# Nanobody design against a DinB-like domain-containing protein

The target was a DinB-like domain-containing protein from Actinomycetota.

Target sequence: MANPPAVLMVELVMSIDRMIQSAQSANEIQSHLVIPGEWPAQVVLGHVSQVDEQVWMPRIAQMCQALEAGEKPPSFTWWEPDATATYDRFSEMSLSEASALAMSVRTQLLSVVKDLTPEQWAATAEHDAFGHIDVSGLVIQILTHDEEHRASLI

Starting nanobody, numbered sequentially along the chain: QVQLQESGGGLVQAGGSLRLSCAASGRTDGIEIMGWFRQAPGTEREFVAAIDWSRGTPYYADSVKGRFTISIDKAKNTVYLQMNSLKPEDTAVYYCAALVEISESRFYLYWGQGTQVTVSS

Modelled complex:
């Protein structure tokens, strides 16, 4: 197992904290500037919360449910946001509101993974981009996705 | 709210030992994980060691395995980091962290103020 569950849980909170800090810094520098082709900071945070809630948490649940039922591991395809719908949903949130939402949803994700057994952490899936993965590997992809978006804010 | 207070840092020669302590106070009944992170100048904060509060299961970064030992005293809400065979690359500010469930499905990561560890060659 690449990283222990306890480490992954702490890293999930650290990652969202760092993203919120980067978003605050970006907003202070670019408060009146709209850059074509780039989401403003509150939309980035809203998107991360959307992926936690609509992609990551349901996929973890599906992997664990298949394991419990003795069924074939799930197969996942690459997920893409609807960029316009995402912008429309989050653009009018304040940065403070988007930050609170991102943290709130991330802590719901922690609540899900906190109670997983070692067998559930090892539950598997096939992903058309990530290949053969387990729940630990999926959480590492959450951290990777966070960092990609944090880097876009700097 | 949880307050974390670190102690035990200092200056030590390479090969030496230090023991860090971190006492948690306040609303500590929701502590799930306590641990140590460190940050050297110009770098991001990195994981060192953590311990599952309920079971006492320790976890270590590869760079410190075999040299550092994390332990807890639940009665004192205190986590310890025994650091042996210290190297100059262990020089950093060491931060205590506590992941706490503050209400159902709500977690918060608390940090101490940090304690300096300096390992001279």
């Amino acid at each position: 197992m690449a990283n222990p569950p306890a480490v992954l849980m702490v890293e999930l909170v650290m990652s969202i904290d760092r993203m919120i800090q980067s978003a605050q810094s970006a907003n202070e520098i670019q408060s009146h500037l709209v850059i074509p082709g780039e989401w403003p900071a509150q939309v980035v945070l809203g998107h991360v919360s959307q992926v936690d809630e609509q992609v990551w948490m349901p996929r973890i649940a599906q992997m664990c449910q298949a394991l419990e039922a003795g069924e074939k591991p799930p197969s996942f395809t690459w997920w893409e946001p609807d960029a316009t719908a995402t912008y429309d949903r989050f653009s009018e949130m304040s940065l403070s509101e988007a930050s609170a939402l991102a943290m709130s949803v991330r802590t719901q994700l922690l609540s899900v993974v906190k109670d997983l057994t070692p067998e559930q952490w090892a539950a598997t899936a096939e992903h058309d981009a990530f290949g053969h993965i387990d729940v630990s590997g999926l959480v590492i992809q959450i951290l990777t996705h966070d960092e990609e978006h944090r880097a876009s804010l700097i | 709210q949880v307050q974390l207070q670190e102690s035990g840092g200092g200056l030590v020669q390479a090969g030496g030992s230090l023991r860090l302590s971190c006492a948690a106070s306040g609303r500590t009944d929701g502590i799930e994980i306590m641990g140590w992170f460190r940050q050297a100048p110009g770098t991001e904060r990195e994981f060192v060691a953590a311990i599952d509060w309920s079971r006492g299961t320790p976890y270590y970064a590869d760079s410190v395995k075999g040299r550092f030992t994390i332990s807890i005293d639940k009665a004192k809400n205190t986590v310890y980091l025994q650091m042996n065979s210290l190297k100059p690359e262990d020089t950093a500010v060491y931060y205590c962290a506590a992941l706490v469930e503050i209400s159902e499905s709500r977690f918060y990561l608390y940090w101490g103020q940090g304690t300096q560890v300096t390992v001279s060659s």

All structures and outcomes here were computed from models of the interface, not measured.

## 1. Ile33Leu/Tyr59Ile

The binder's Ile33 (CDR1) packed against target Ala6, Met9 and Val10, and its Tyr59 (CDR2) against target Pro4 and Ala6. Substituting both was predicted to impair binding, so the starting sequence remained the working design. No reliable pose emerged, and either change could have been responsible.

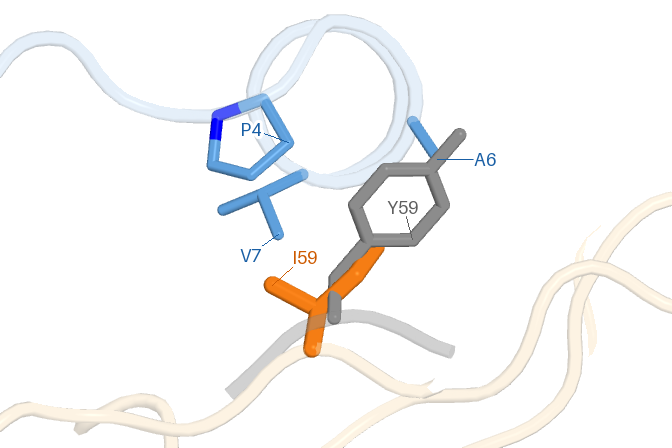
Tyr59Ile (old side chain gray, new one orange) is shown with target Pro4, Ala6 and Val7 in blue. The close-ups each come from a single predicted structure, whose polar contacts are dashed; some don't hold up in repeat predictions, and the text doesn't count them.

## 2. Ile33Met

This step changed only Ile33, on the same hydrophobic patch. Methionine was predicted to impair binding and was dropped. The complex could not be modelled confidently; a long, flexible side chain may fit here less well than a compact, β-branched one.

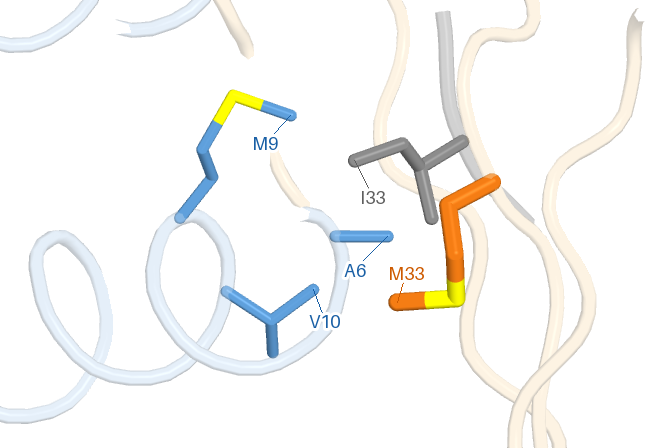
Ile33Met is shown with target Ala6, Met9 and Val10.

## 3. Asp52Glu

Asp52, in CDR2, had no consistent target contact. Lengthening it to glutamate was predicted to improve binding, and the variant became the working design. Glu52 just grazed target Ala6. The extra methylene may have supplied reach, though so light a contact explained little.

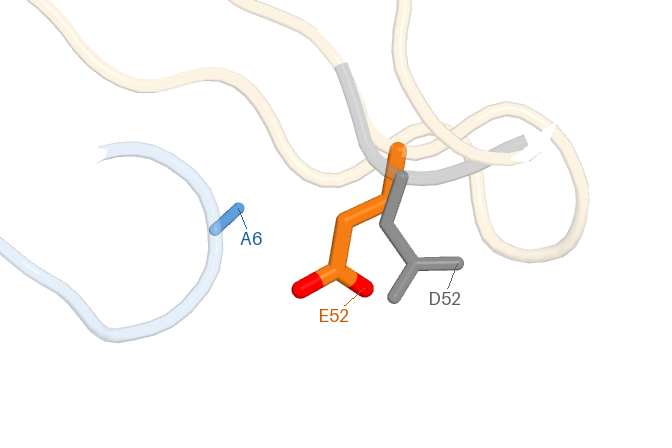
Asp52Glu is shown with target Ala6.

## 4. Arg106Gly/Phe107Trp

In CDR3, Arg106 brushed target Thr107, while Phe107 lay against target Thr107, Leu110, Ser111 and Lys114. Predicted binding was essentially unchanged, and the pair was not kept. Gly106 still brushed the target, and Trp107 retained the ring's contacts except Ser111. Binder Leu99 lost target Leu110, and binder Ser105 lost its hydrogen bond to Ser111, possibly offsetting any benefit from the larger ring.

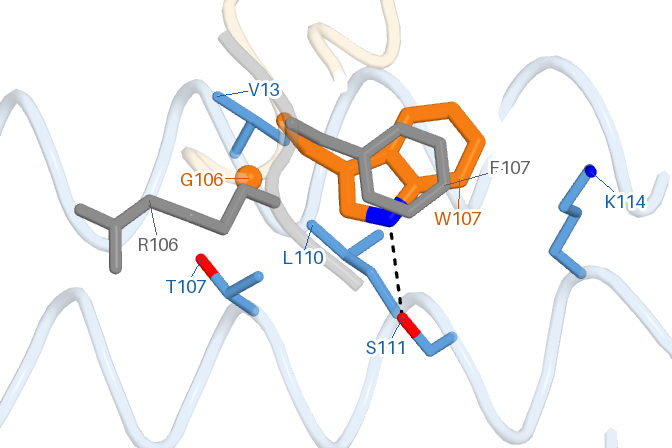
Phe107Trp and Arg106Gly are shown with target Val13, Thr107, Leu110, Ser111 and Lys114.

## 5. Leu99Asn/Phe107Ile

Leu99, in CDR3, sat among target Met9, Val10, Val13 and Leu110, and Phe107 covered the adjoining stretch from target Thr107 to Lys114. The substitutions were predicted to impair binding severely and were discarded. With no dependable pose, the cause was uncertain: an amide amid nonpolar side chains and the loss of an aromatic face were both plausible.

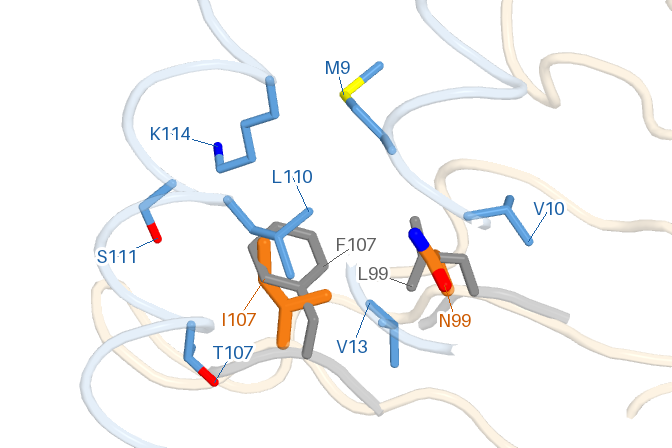
Phe107Ile and Leu99Asn are shown with target Met9, Val10, Val13, Thr107, Leu110, Ser111 and Lys114.

## 6. Phe107Trp/Tyr108Arg

Phe107 rested on target Thr107, Leu110, Ser111 and Lys114, whereas its CDR3 neighbour Tyr108 made no lasting contact. This pair was predicted to improve binding and joined the working design. Trp107 packed against Thr107, Leu110 and Lys114 and hydrogen-bonded to Ser111, plausibly through the indole NH that phenylalanine lacks. Arg108 made no steady contact. Binder Ser105 lost its own bond to Ser111, and binder Ile33 lost target Met9. Since tryptophan had brought no net gain with Gly106 in step 4, it could not be credited alone.

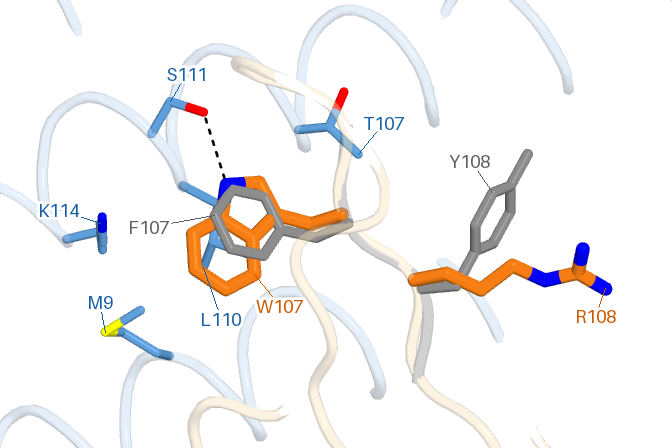
Phe107Trp and Tyr108Arg are shown with target Met9, Thr107, Leu110, Ser111 and Lys114.

## 7. Leu99Tyr/Arg106Tyr

Leu99 touched target Met9, Val10 and Leu110; Arg106 now had no regular partner. Two tyrosines were predicted to impair binding sharply and were rejected. The model gave no trustworthy pose. Crowding at position 99 seemed the likelier cause, given its close hydrophobic surroundings.

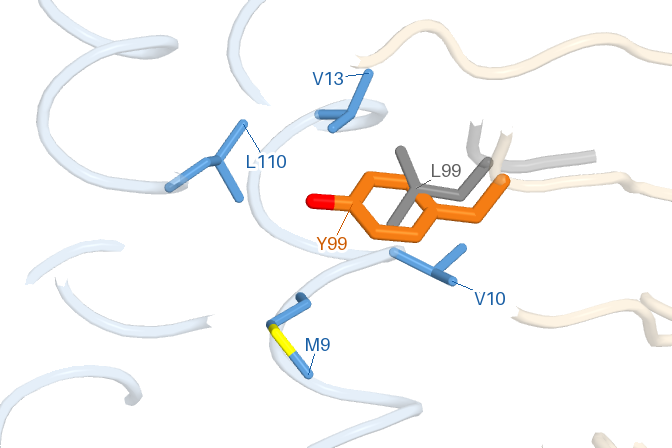
Leu99Tyr is shown with target Met9, Val10, Val13 and Leu110.

## 8. Glu32Leu/Arg106Gln

Glu32, in CDR1, made glancing contact with target Lys114, and Arg106 had no steady contact. The predicted effect was to impair binding, so the working design stood. Neither new residue engaged the target consistently, and binder Leu99 lost target Leu110. Removing a negative charge near Lys114 may have contributed.

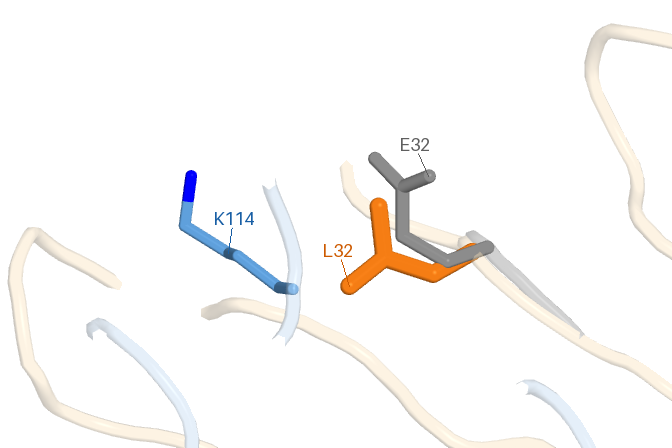
Glu32Leu is shown with target Lys114.

## 9. Tyr59Asn/Leu99Lys

Tyr59 covered target Pro4 and Ala6, and Leu99 met target Met9, Val10 and Leu110. Making both polar was predicted to impair binding greatly, and neither change was retained. No credible pose was found. Asparagine offered little surface for packing, and lysine probably put a charge among nonpolar residues.

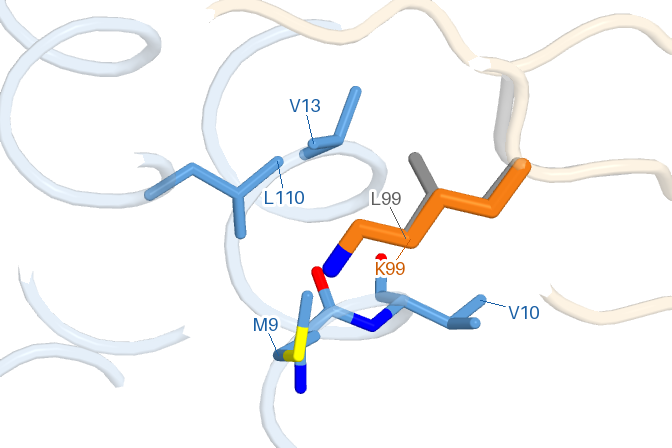
Leu99Lys, with the variant laid onto the earlier design's pose, is shown with target Met9, Val10, Val13 and Leu110.

## 10. Tyr59Arg/Ser105Asp

Tyr59 lay on target Pro4 and Ala6, while Ser105, in CDR3, only skimmed target Thr107 and Ser111. The variant was set aside after it was predicted to impair binding heavily. Its placement was uncertain, but a flexible cation seemed a poor replacement for a ring resting on proline.

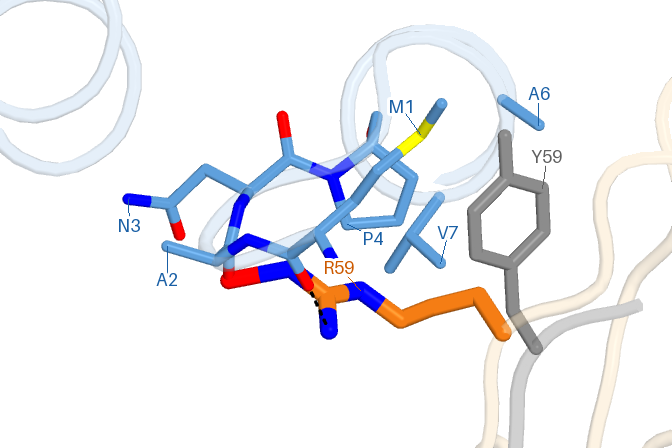
Tyr59Arg is shown with target Met1, Ala2, Asn3, Pro4, Ala6 and Val7.

## 11. Ile33Val/Ser105Asp

Ile33 contacted target Ala6 and Val10, and Ser105 lightly touched target Thr107 and Ser111. Together these substitutions were predicted to improve binding, giving a new working design. Val33, still β-branched, kept both contacts. Asp105 made a backbone hydrogen bond to Thr107 and another hydrogen bond to Ser111, whose hydroxyl suits a carboxylate partner. Binder Glu32 also gained a salt bridge to target Lys114. The new polar contacts probably helped, although neither substitution was isolated. The result also pointed to Arg59 as the likelier problem in step 10.

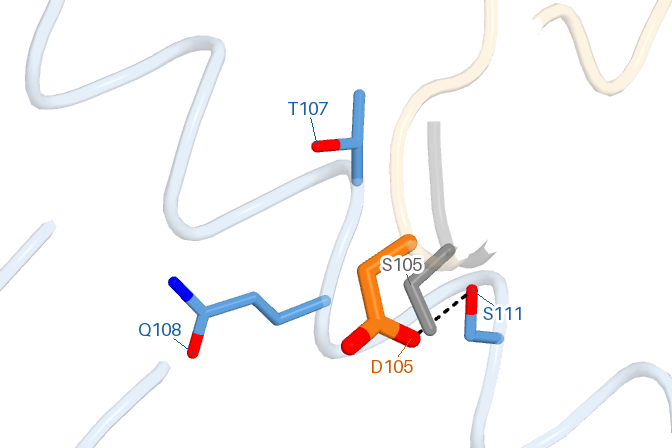
Ser105Asp is shown with target Thr107, Gln108 and Ser111.

## 12. Glu101Gln/Glu104Lys

In CDR3, Glu101 formed a salt bridge with target Lys114, and Glu104 had no stable contact. The pair left predicted binding about level and was not adopted. Gln101 hydrogen-bonded to Lys114 instead, Lys104 gained a backbone hydrogen bond to target Ser111, and binder Asp105 packed against target Gln108. These gains may have balanced the lost charge pair.

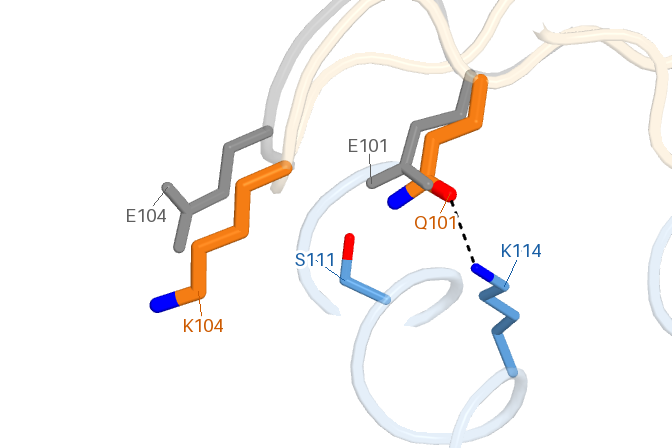
Glu101Gln and Glu104Lys are shown with target Ser111 and Lys114.

## 13. Glu101Gln

Here Glu101, the partner of target Lys114, was substituted alone. This was predicted to impair binding, so glutamate stayed. Gln101 again made a hydrogen bond, apparently a weaker substitute for the salt bridge. The comparison suggested that Lys104 had compensated in step 12.

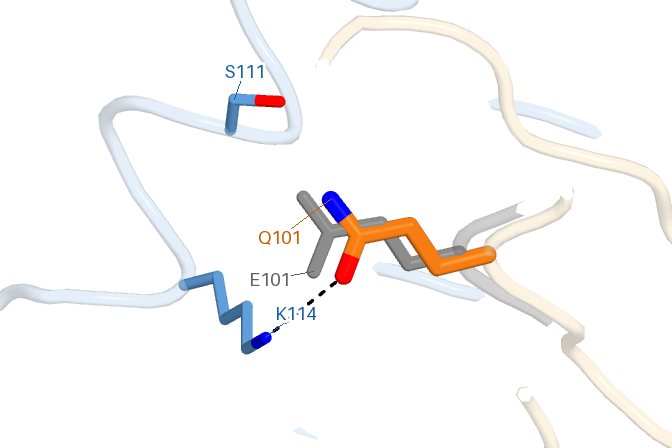
Glu101Gln is shown with target Ser111 and Lys114.

## 14. Leu99Phe/Glu101Pro

Leu99 nestled against target Met9, Val10, Val13 and Leu110, and Glu101 paired with target Lys114. Predicted to impair binding drastically, the combination was abandoned. No pose was well supported. Phenylalanine may have been too bulky despite being hydrophobic, while proline removed a charge and constrained the loop.

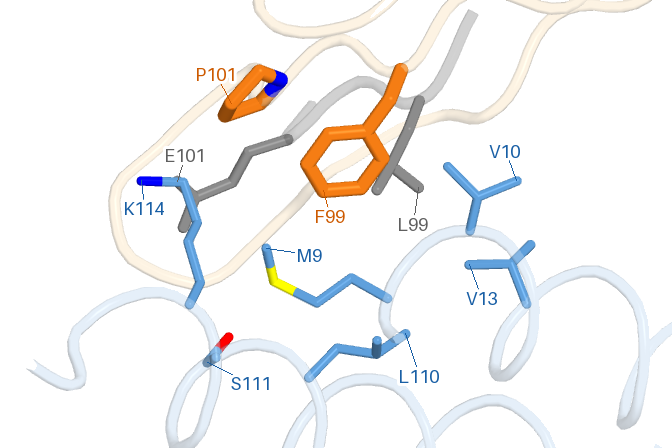
Leu99Phe and Glu101Pro are shown with target Met9, Val10, Val13, Leu110, Ser111 and Lys114.

## 15. Trp107Lys

Trp107 packed against target Met9, Thr107, Leu110 and Lys114 and hydrogen-bonded to target Ser111. Lysine alone was predicted to impair binding severely, and tryptophan was kept. The model no longer settled on a convincing complex, probably because a broad ring had given way to a thin chain with a positive charge near Lys114.

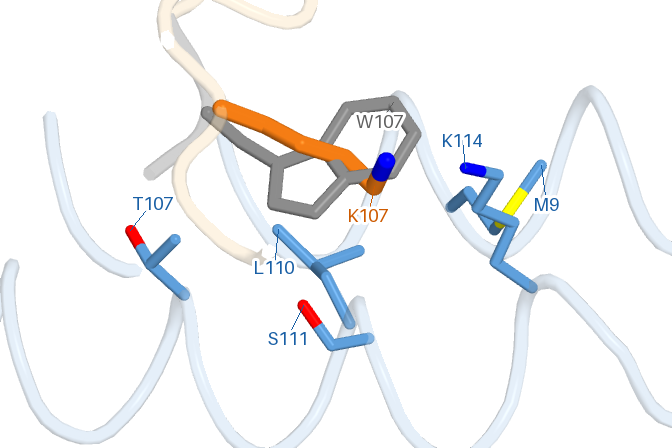
Trp107Lys is shown with target Met9, Thr107, Leu110, Ser111 and Lys114.

## 16. Glu101Pro/Trp107Tyr

Both Glu101 and Trp107 contacted target Lys114, with the indole also reaching target Met9, Thr107, Leu110 and Ser111. These substitutions were predicted to impair binding and were not carried forward. Pro101 had no steady partner. Tyr107 packed against target Val13, Thr107 and Leu110, with a backbone hydrogen bond to Thr107, but lost Met9, Ser111 and Lys114. Binder Leu99 lost Leu110, and binder Asp105 lost its bond to Ser111. Weaker engagement of Ser111 and Lys114 was a likely cause. Because a pose survived with Pro101, Phe99 looked more suspect in step 14.

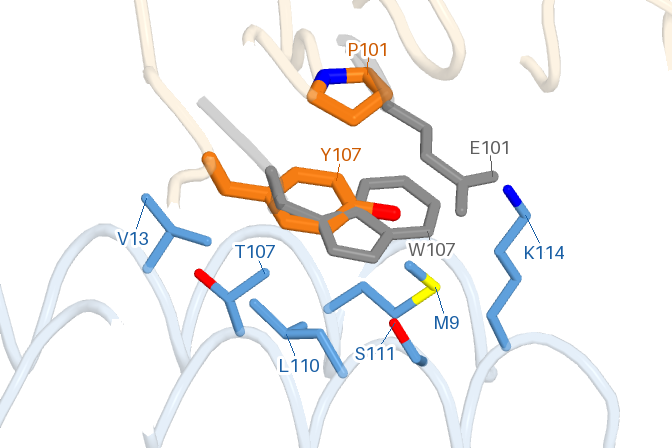
Trp107Tyr and Glu101Pro are shown with target Met9, Val13, Thr107, Leu110, Ser111 and Lys114.

## 17. Glu52Phe/Tyr59Phe

Glu52 now packed against target Ala6, and Tyr59 against target Pro4, Ala6 and Val7. Two phenylalanines were predicted to impair binding strongly, leaving the working design as it was. Without a reliable pose, added bulk at 52 could not be distinguished from loss of the hydroxyl at 59.

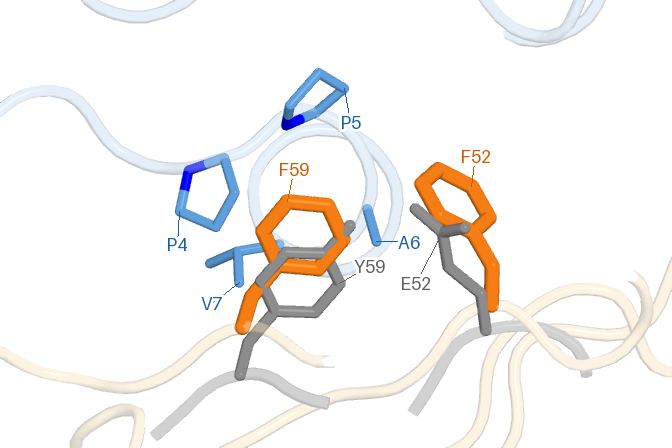
Tyr59Phe and Glu52Phe are shown with target Pro4, Pro5, Ala6 and Val7.

## The final design and the target's preferences

The best design came from step 11 and carried Ile33Val/Asp52Glu/Ser105Asp/Phe107Trp/Tyr108Arg. It was predicted to bind far better than the start, with moderate confidence in the modelled interface.

Final sequence: QVQLQESGGGLVQAGGSLRLSCAASGRTDGIEVMGWFRQAPGTEREFVAAIEWSRGTPYYADSVKGRFTISIDKAKNTVYLQMNSLKPEDTAVYYCAALVEISEDRWRLYWGQGTQVTVSS

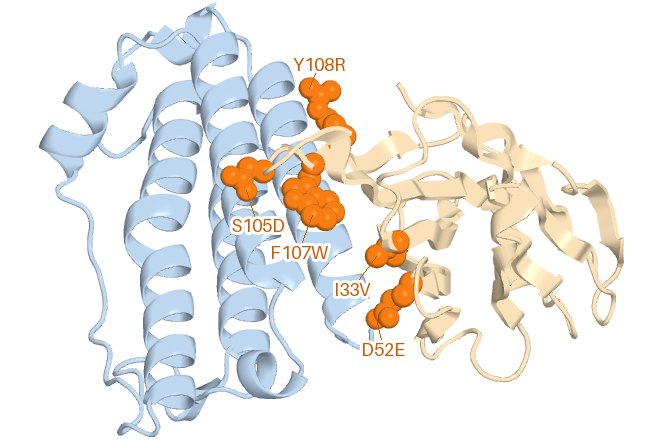
The whole final complex is shown with the target pale blue, the binder pale orange and the side chains that differ from the start as orange spheres.

The predictions favored close-fitting nonpolar groups along the target's N-terminal stretch, from Pro4 to Met14: a compact β-branched residue at binder position 33, tyrosine at 59 and leucine at 99, with Glu52 resting on target Ala6. Binder Phe37, Phe47, Leu109 and Trp111 also covered this surface, and binder Glu44 formed salt bridges with target Arg18 and Arg150, but these five were never varied.

On the target helix from Thr107 to Lys114, the models favored a large aromatic at binder 107, hydrogen bonding from binder Asp105 to target Thr107 and Ser111, and glutamates at binder 32 and 101 facing target Lys114.

The predictions argued against methionine at binder 33, lysine at 107 and neutralizing 101 without compensation. Every variant that replaced binder Tyr59 or Leu99 also fared worse, so both looked best preserved, although each was only ever changed alongside another residue.